# Designing an antibody Fv against an acyl carrier protein

Target, an acyl carrier protein from Hyphomicrobiales: MMTADEARGMVLSVLQNLELIDEKQMRELLGTRILDIELAGLGIDSMKVVDLCVGLEERIGREVEVEELIENPSVNSLAAHFAKG

Starting Fv: VH: DVQLQESGPSLVKPSQTLSLTCSVTGDSITNKRWSWIRKFPGNRLEYMGYVNWNGDSYYNPSLKSRISITRDTSKNQYYLDLNSVTTEDTATYYCANTRLSYWGQGTLVTVSA VL: DIVLTQSPATLSVTPGNSVSLSCRASQSISSFLHWYQQKSHESPRLLIKYASTLVSGIPSRFSGSGSGTDFTLSINSVETEDFGMYFCQQLLTKPRTFGGGTKLEIK

Folding the sequences together gives this model.
């Protein structure tokens, strides 16, 4: 079971790999835990939603459902969700 | 290849509990979310709920007081229990993965006196 | 609950012709809509996910479009194997809901 900080780092890493955030944004977000991004603000189309689920699944080791992203629509809320297991 | 198969009674009396089993082969249920759906006479589909990778469940509010969805990872099975049935619960019941890309064949359950 | 209204209820078509099936949502569901086919005595089969993404293995004569409240499933050059029921399903808001279906039948 990962901590909220570990989950947040994982989520940000997946977003960066998908080119939804750049290296500068990554550094800013890692440097300040209270800074948050809404997933909807990242220009995610239907294909990117699937890629995000796949990338998260590869890190977590279970299927990730799109509803998890809908219900936890920011980096910090999604991180908290994955920290719970 | 993932396969799902429903099993259980085809006839249930009013006020009793409808209990169904979904047996999953070709994949493990432990890391995925698994659903129950039913189709009424007249082709209306209703999403009933699911059981999560961690054993937690979600139930359609229309059924919340009557429904239970559980799993047994050692048998690779998950279950539907629907309490206090009436004739309005007559339907074909399907188990499916939550992405709805794999479905069981469906089982008709008739609720009749 | 989000209501999905499918029209027409029945659509008669001669094989080789093209058709469009409508699904309308009672409120915006963005692109969180799937299309399913169900033939007689079969389980539903996922055709289109997220309004427009064709599922692997589904013939390219099927396509989906729309966002918000108005969605369309199109079948170019209908084949005899395409006859059956078609359902839309939304997954934005719990509970997931299905449309009432369109029956595609031979003219």
């Amino acid at each position: 079971m990962m901590t909220a900080d570990e989950a947040r780092g994982m989520v940000l890493s997946v977003l960066q790999n998908l080119e939804l955030i750049d290296e500068k944004q990554m550094r800013e977000l890692l440097g300040t835990r209270i800074l948050d991004i809404e997933l909807a603000g990242l220009g995610i189309d239907s294909m990117k939603v699937v890629d995000l689920c796949v990338g998260l699944e590869e890190r977590i080791g279970r299927e990730v459902e799109v509803e998890e992203l809908i219900e936890n629509p920011s980096v910090n809320s999604l991180a908290a969700h994955f920290a719970k297991g | 290849d993932v396969q799902l198969q429903e099993s259980g009674p085809s006839l249930v009396k009013p006020s009793q509990t409808l209990s169904l089993t979904c047996s999953v082969t070709g994949d493990s249920i432990t890391n995925k979310r698994w659903s129950w759906i039913r189709k009424f006479p007249g082709n209306r589909l209703e999403y009933m709920g699911y059981v999560n990778w961690n054993g937690d469940s979600y139930y359609n509010p229309s059924l919340k007081s009557r429904i239970s969805i559980t799993r047994d990872t050692s048998k690779n099975q998950y279950y539907l229990d629907l309490n206090s049935v009436t004739t309005e619960d007559t339907a074909t019941y399907y188990c499916a993965n939550t992405r709805l890309s794999y479905w069981g064949q469906g089982t008709l359950v008739t609720v009749s006196a | 609950d989000i209501v999905l209204t499918q029209s027409p209820a029945t659509l008669s078509v001669t094989p080789g012709n093209s058709v469009s099936l409508s699904c309308r949502a009672s409120q915006s569901i963005s692109s969180f809509l799937h299309w399913y086919q169900q033939k007689s005595h079969e389980s539903p089969r996922l055709l289109i996910k997220y309004a427009s993404t064709l599922v692997s293995g589904i013939p390219s004569r099927f396509s989906g479009s729309g966002s918000g409240t108005d969605f369309t499933l199109s079948i170019n050059s209908v084949e005899t194997e395409d006859f059956g029921m078609y359902f839309c399903q939304q997954l934005l808001t719990k509970p997931r809901t299905f449309g009432g279906g369109t029956k595609l039948e031979i003219k």

The site has an acidic stretch (Glu57, Glu63, Glu65, Glu67 and Glu71) with Arg62 among it, and a largely hydrophobic patch (Met47, Val49, Val50, Val66 and Ile70) next to Ser46. Numbering is sequential along each chain. Binder residues are marked VH or VL, and unmarked ones belong to the target.

All structures and binding effects here come from evaluating computer-generated interfaces, not from experiment. Each round mutates the reference, the best design so far.

## Round 1: VH 33 and VL 50

Serine goes in place of VH Arg33, which lies against Glu65, and tryptophan in place of VL Tyr50, which rests on Val50 and Val66. The pair scores far below the reference, with no reliable binding pose. Lost positive charge or an oversized ring could be responsible.

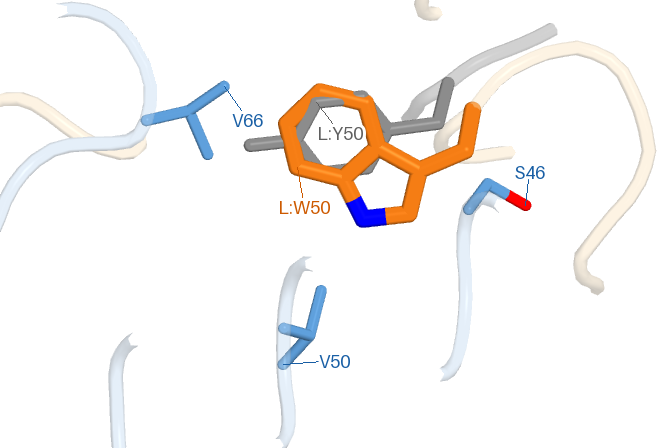
Tryptophan in place of VL Tyr50 near Ser46, Val50 and Val66, with the old side chain gray, the new one orange and target residues blue. The close-ups each come from a single predicted structure, whose polar contacts are dashed; the text counts only contacts that most of the models share.

## Round 2: VH 32 and VL 50

This round puts arginine in place of VH Lys32, a salt-bridge partner of Glu63, and glutamine in place of VL Tyr50 on the valines. The change is computed to be strongly unfavorable, and the pose is uncertain. Arginine keeps the charge, so suspicion falls more on polar glutamine facing a hydrophobic surface.

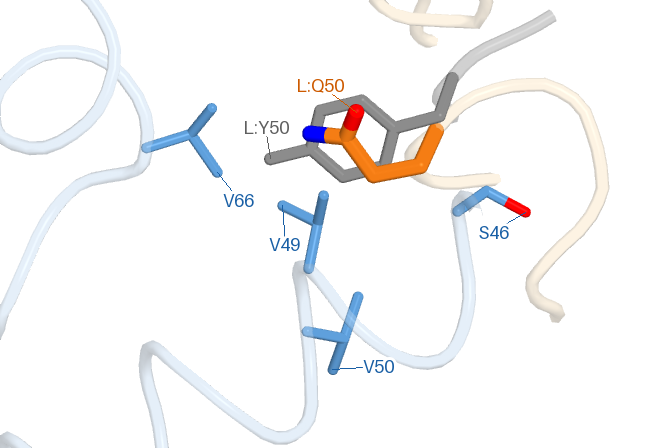
Glutamine in place of VL Tyr50, with Ser46, Val49, Val50 and Val66.

## Round 3: VL 53 and VL 91

The mutations are asparagine in place of VL Thr53, which has no consistent target contact, and valine in place of VL Leu91, which grazes Glu67 and Ile70. Together they are predicted to be very harmful, leaving no dependable pose. Such sparse contacts do not explain the loss.

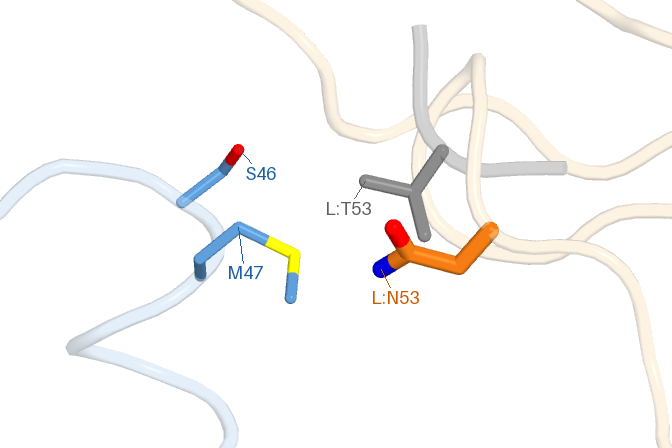
Asparagine in place of VL Thr53, with Ser46 and Met47.

## Round 4: VL 92 and VL 94

Phenylalanine comes in place of VL Leu92, which touches Ile70, and valine in place of VL Lys94, which pairs with Glu71. The variant is predicted to bind much more weakly and cannot be placed with confidence. Valine cannot form the salt bridge, and phenylalanine may also crowd Ile70.

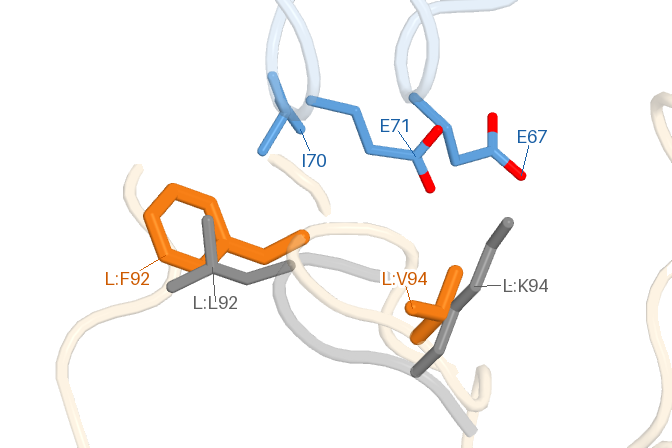
Phenylalanine in place of VL Leu92 and valine in place of VL Lys94, with Glu67, Ile70 and Glu71.

## Round 5: VH 99 and VL 50

VH Arg99 contacts Glu63, hydrogen-bonds to the Val64 backbone and pairs with Glu65. Isoleucine goes in its place, with leucine in place of VL Tyr50 on the valines. This scores far below the reference, without a trustworthy pose. Isoleucine offers the glutamates no hydrogen bond, and leucine may cover the valines less well than a ring.

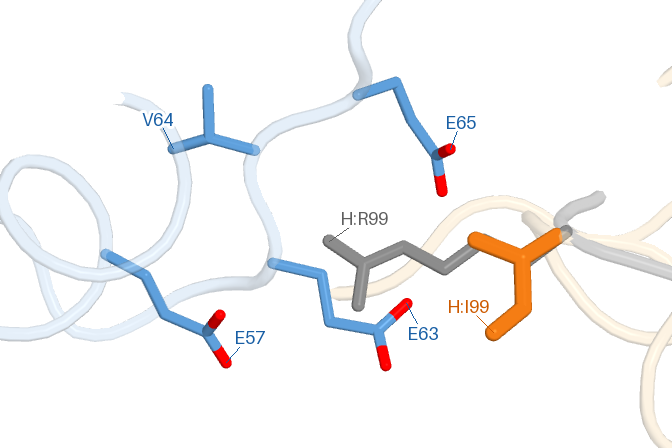
Isoleucine in place of VH Arg99, overlaid on the reference pose, with Glu57, Glu63, Val64 and Glu65.

## Round 6: VH 100 and VL 32

Here arginine is in place of VH Leu100, which has no regular target contact, and tyrosine in place of VL Phe32, which sits on Val66 and Ile70. The design scores above the reference and replaces it.

VH Arg100 forms salt bridges with Glu57 and Glu63, while VL Tyr32 keeps the old ring's contacts. VH Asn97 and the VH Arg33 backbone gain hydrogen bonds to Glu63, although the salt bridges from VH Lys32 to Glu63 and VH Arg99 to Glu65 disappear. The added charge is a plausible source of the gain, but neither mutation is tested alone.

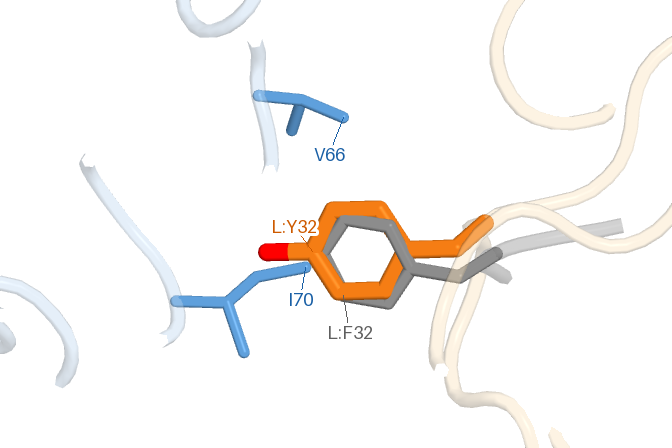
Tyrosine in place of VL Phe32, with Val66 and Ile70.

## Round 7: VL 32 and VL 50

Tryptophan goes in place of VL Tyr32, on Val66 and Ile70, and glycine in place of VL Tyr50, which now covers Ser46, Val49, Val50 and Val66. The combination is predicted to be very harmful. Tryptophan keeps the old contacts and reaches Val49, but glycine makes only a backbone hydrogen bond to Ser46. The extra reach probably cannot compensate for a missing ring.

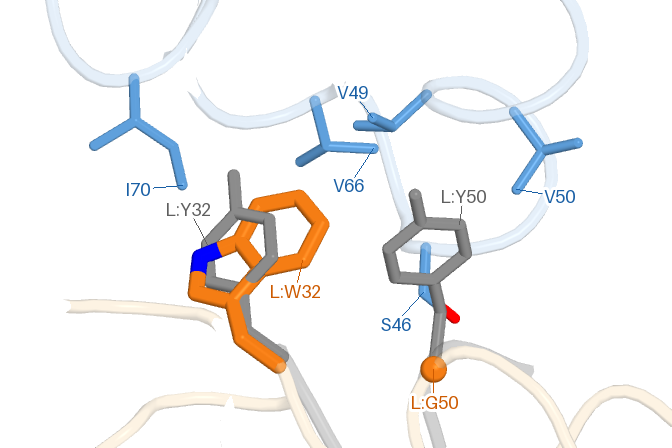
Tryptophan in place of VL Tyr32 and glycine in place of VL Tyr50, with Ser46, Val49, Val50, Val66 and Ile70.

## Round 8: VH 53 and VH 99

This variant has tyrosine in place of VH Trp53, which touches Arg62, Glu65 and Glu68, and histidine in place of VH Arg99, which now pairs with Glu57 and contacts Glu63, Val64 and Glu65. It is predicted to bind more tightly and becomes the reference.

VH Tyr53 stays on Arg62 and hydrogen-bonds to the Gly85 backbone. VH His99 lies against Glu63 and Glu65, hydrogen-bonding to the latter, and VL Thr53 gains a bond to the Met47 backbone. With VH Arg100 already serving Glu57, a compact polar ring may suffice at VH 99, though the two mutations share the credit.

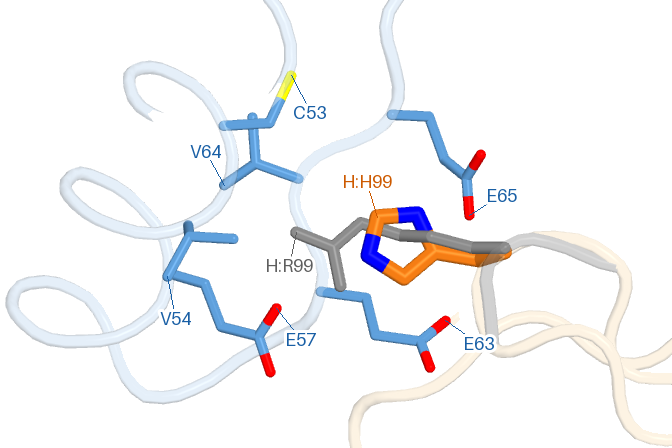
Histidine in place of VH Arg99, with Glu57, Glu63, Val64 and Glu65.

## Round 9: VH 53 and VH 99

Lysine goes in place of VH Tyr53, which contacts Arg62 and Gly85, and arginine returns in place of VH His99, beside Glu63 and Glu65. The result scores far below the reference and has no convincing pose. Earlier references carry VH Arg99, so lysine is the likelier cause: it removes a ring and brings positive charge toward Arg62.

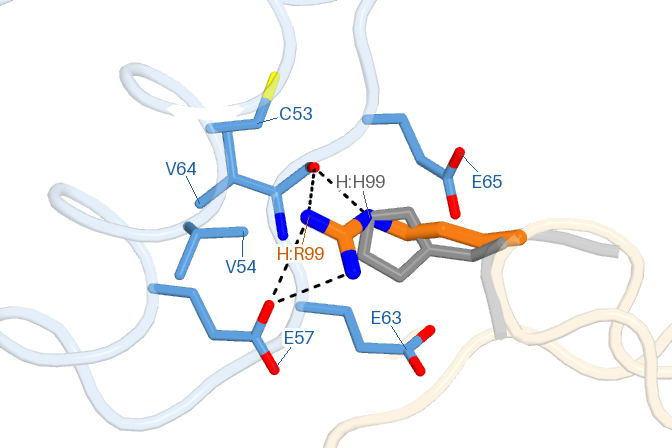
Arginine in place of VH His99, with Glu57, Glu63, Val64 and Glu65.

## Round 10: VH 99 and VL 50

The round puts asparagine in place of VH His99, the partner of Glu65, and aspartate in place of VL Tyr50 on the hydrophobic patch. The pair is computed to be highly unfavorable, with the pose unresolved. Aspartate seems ill suited to valines on an acidic protein, and asparagine may be too short.

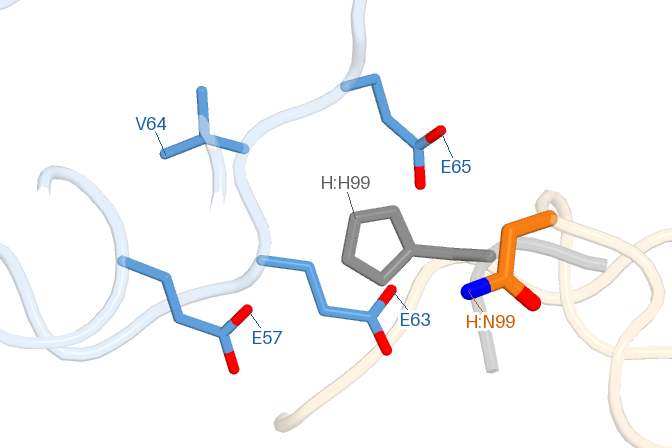
Asparagine in place of VH His99, overlaid on the reference pose, with Glu57, Glu63, Val64 and Glu65.

## Round 11: VH 32 and VL 50

Phenylalanine comes in place of VH Lys32, which lies against Glu63, and methionine in place of VL Tyr50, over Ser46 and the valines. Binding is predicted to be far weaker, and no reliable pose emerges. Hydrophobicity alone may not be enough at VL 50, though removing a positive charge beside Glu63 could also matter.

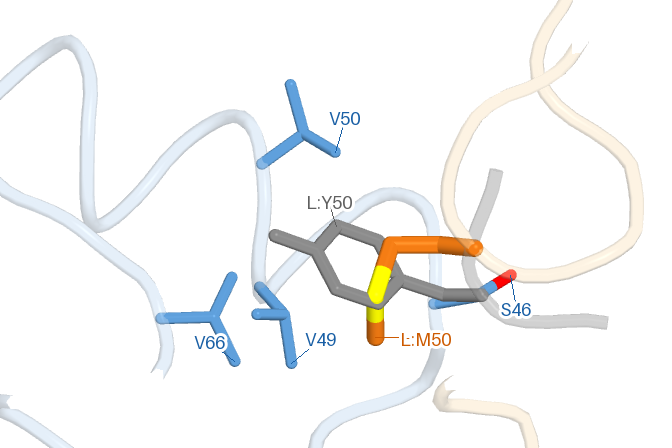
Methionine in place of VL Tyr50, with Ser46, Val49, Val50 and Val66.

## Round 12: VL 52 and VL 94

The mutations are leucine in place of VL Ser52, which hydrogen-bonds to Ser46, and arginine in place of VL Lys94, now resting against Glu67. They are predicted to be helpful, and both pass into the new reference.

VL Leu52 packs against Ser46, and the backbones of VL Lys49 and VL Tyr50 gain hydrogen bonds to that serine. VL Arg94 forms a salt bridge with Glu71. Either the closer fit around Ser46 or the recovered charge pair could account for the gain.

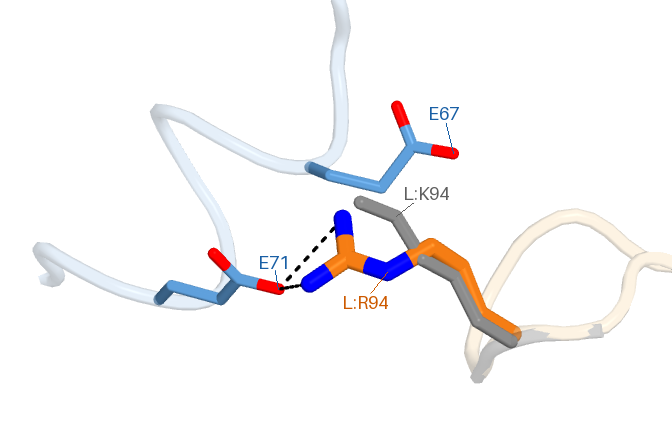
Arginine in place of VL Lys94, with Glu67 and Glu71.

## Round 13: VH 53 and VL 94

Arginine goes in place of VH Tyr53, next to Arg62 and Gly85, and serine in place of VL Arg94, the partner of Glu71. This scores far below the reference, and its pose is doubtful. Both changes look electrostatically costly, one setting like charges together and the other removing a salt bridge.

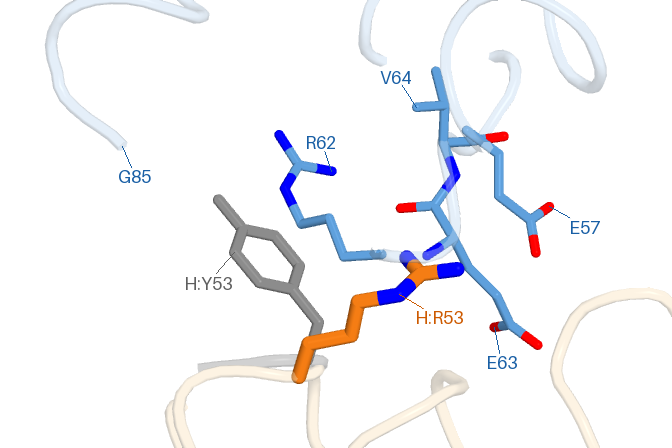
Arginine in place of VH Tyr53, overlaid on the reference pose, with Arg62, Glu63 and Gly85.

## Round 14: VH 53 and VL 53

This design has phenylalanine in place of VH Tyr53, at Arg62 and Gly85, and asparagine in place of VL Thr53, which now hydrogen-bonds to Ser46 and the Met47 backbone. The pair is predicted to be harmless but no real gain, so the reference stays.

Phenylalanine touches Arg62 and Gly85 without the hydrogen bond, suggesting that the ring matters more than the hydroxyl. Asparagine still bonds to Ser46 and touches Met47. Its tolerance here points to the valine at VL 91 as the problem in round 3, although the background differs.

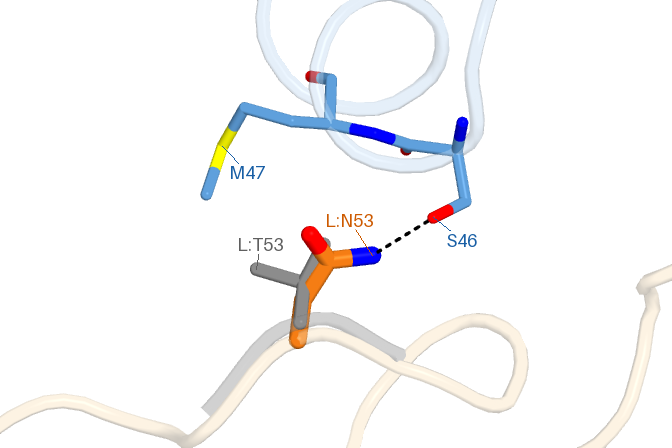
Asparagine in place of VL Thr53, with Ser46 and Met47.

## Round 15: VH 53 and VH 101

Arginine again goes in place of VH Tyr53, by Arg62 and Gly85, with aspartate in place of VH Ser101, which makes no lasting target contact. The change is computed to be very unfavorable and yields no credible pose. VL Arg94 is intact this time, strengthening the case against positive charge at VH 53, though the acidic target may also repel aspartate.

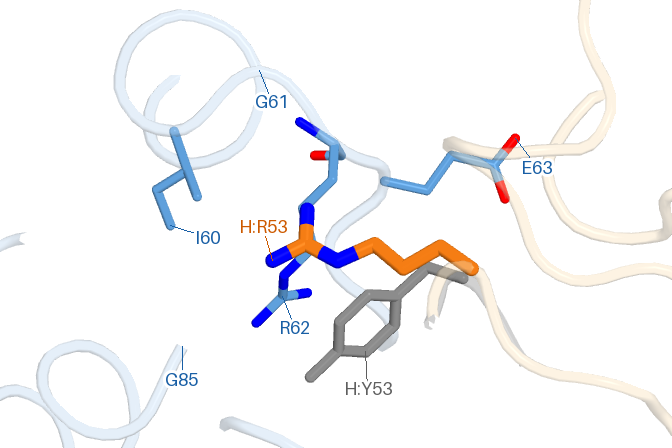
Arginine in place of VH Tyr53, overlaid on the reference pose, with Gly61, Arg62, Glu63 and Gly85.

## Round 16: VH 53 and VL 53

Phenylalanine in place of VH Tyr53, at Arg62 and Gly85, is combined with proline in place of VL Thr53, which bonds to Ser46 and Met47. The variant scores about level with the reference, which is kept. Phenylalanine contacts the same two residues. Proline makes no consistent contact, but VL Leu54 now meets Ser46 and Met47, perhaps making up for the lost hydrogen bonds.

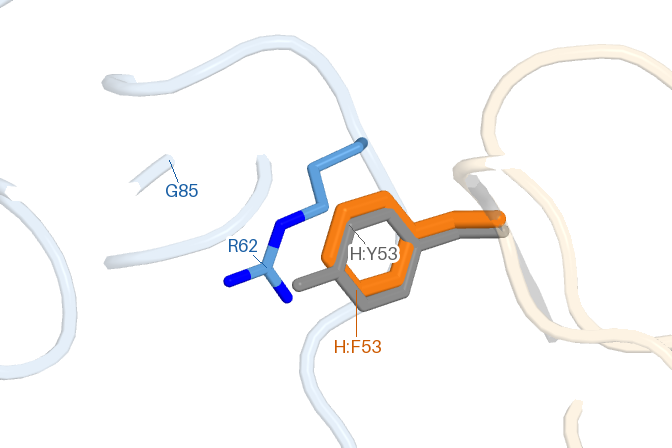
Phenylalanine in place of VH Tyr53, with Arg62 and Gly85.

## Round 17: VL 32 and VL 96

Lysine goes in place of VL Tyr32, on Val66 and Ile70, and leucine in place of VL Arg96, which pairs with Glu65 and Glu67. The variant is predicted to bind much more weakly, with no secure pose. The likely cause is a double mismatch: charge on the hydrophobic patch and a hydrocarbon facing glutamates.

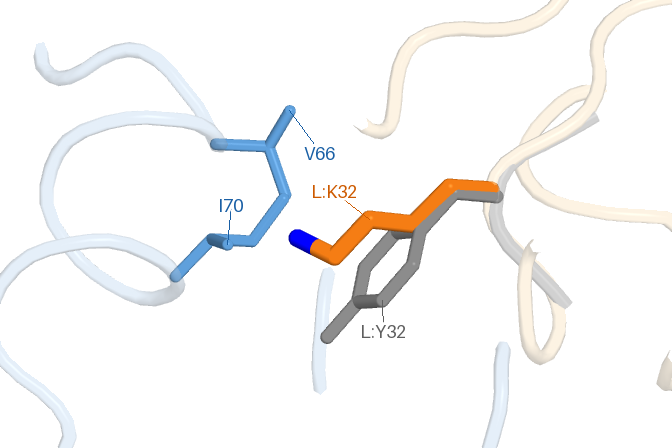
Lysine in place of VL Tyr32, overlaid on the reference pose, with Val66 and Ile70.

## The best design

The round 12 design is the best overall, scoring far above the start with a confidently modelled interface. It carries VH Tyr53, His99 and Arg100, and VL Tyr32, Leu52 and Arg94.

Final Fv: VH: DVQLQESGPSLVKPSQTLSLTCSVTGDSITNKRWSWIRKFPGNRLEYMGYVNYNGDSYYNPSLKSRISITRDTSKNQYYLDLNSVTTEDTATYYCANTHRSYWGQGTLVTVSA VL: DIVLTQSPATLSVTPGNSVSLSCRASQSISSYLHWYQQKSHESPRLLIKYALTLVSGIPSRFSGSGSGTDFTLSINSVETEDFGMYFCQQLLTRPRTFGGGTKLEIK

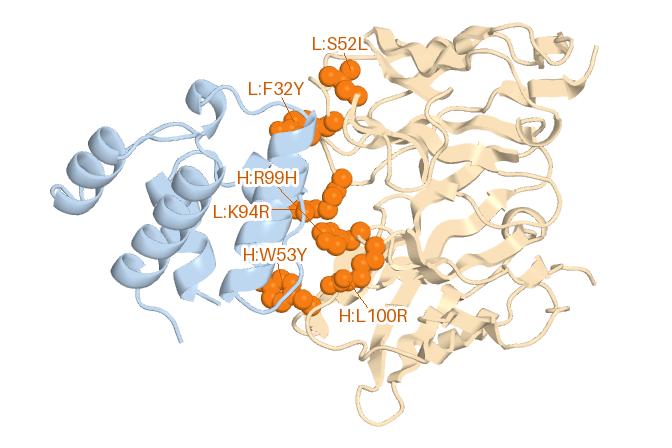
The final complex, with the target pale blue, the binder pale orange and side chains that differ from the start as orange spheres.

## What the target wants

The predictions favor positive side chains facing the glutamates: VH Arg100 at Glu57 and Glu63, VL Arg96 at Glu65 and Glu67, VH Arg33 at Glu67, and VL Arg94 at Glu71. Beside Glu63 and Glu65, VH 99 appears to need a hydrogen-bond donor with some reach, such as histidine or arginine.

They also favor aromatic rings at VL 32 and VL 50 over the hydrophobic patch, flanked by VL Leu91 and Leu92, and a ring at VH 53 against Arg62, where tyrosine and phenylalanine score similarly. At the Ser46 and Met47 edge, VL 53 looks permissive.

The predictions argue against lysine or arginine at VH 53, charge on the hydrophobic patch, and stripping positive residues from the acidic stretch. Every variant lacking VL Tyr50 scores far below its reference. Each also carries a second mutation, so the case for keeping that tyrosine rests on the repeated pattern.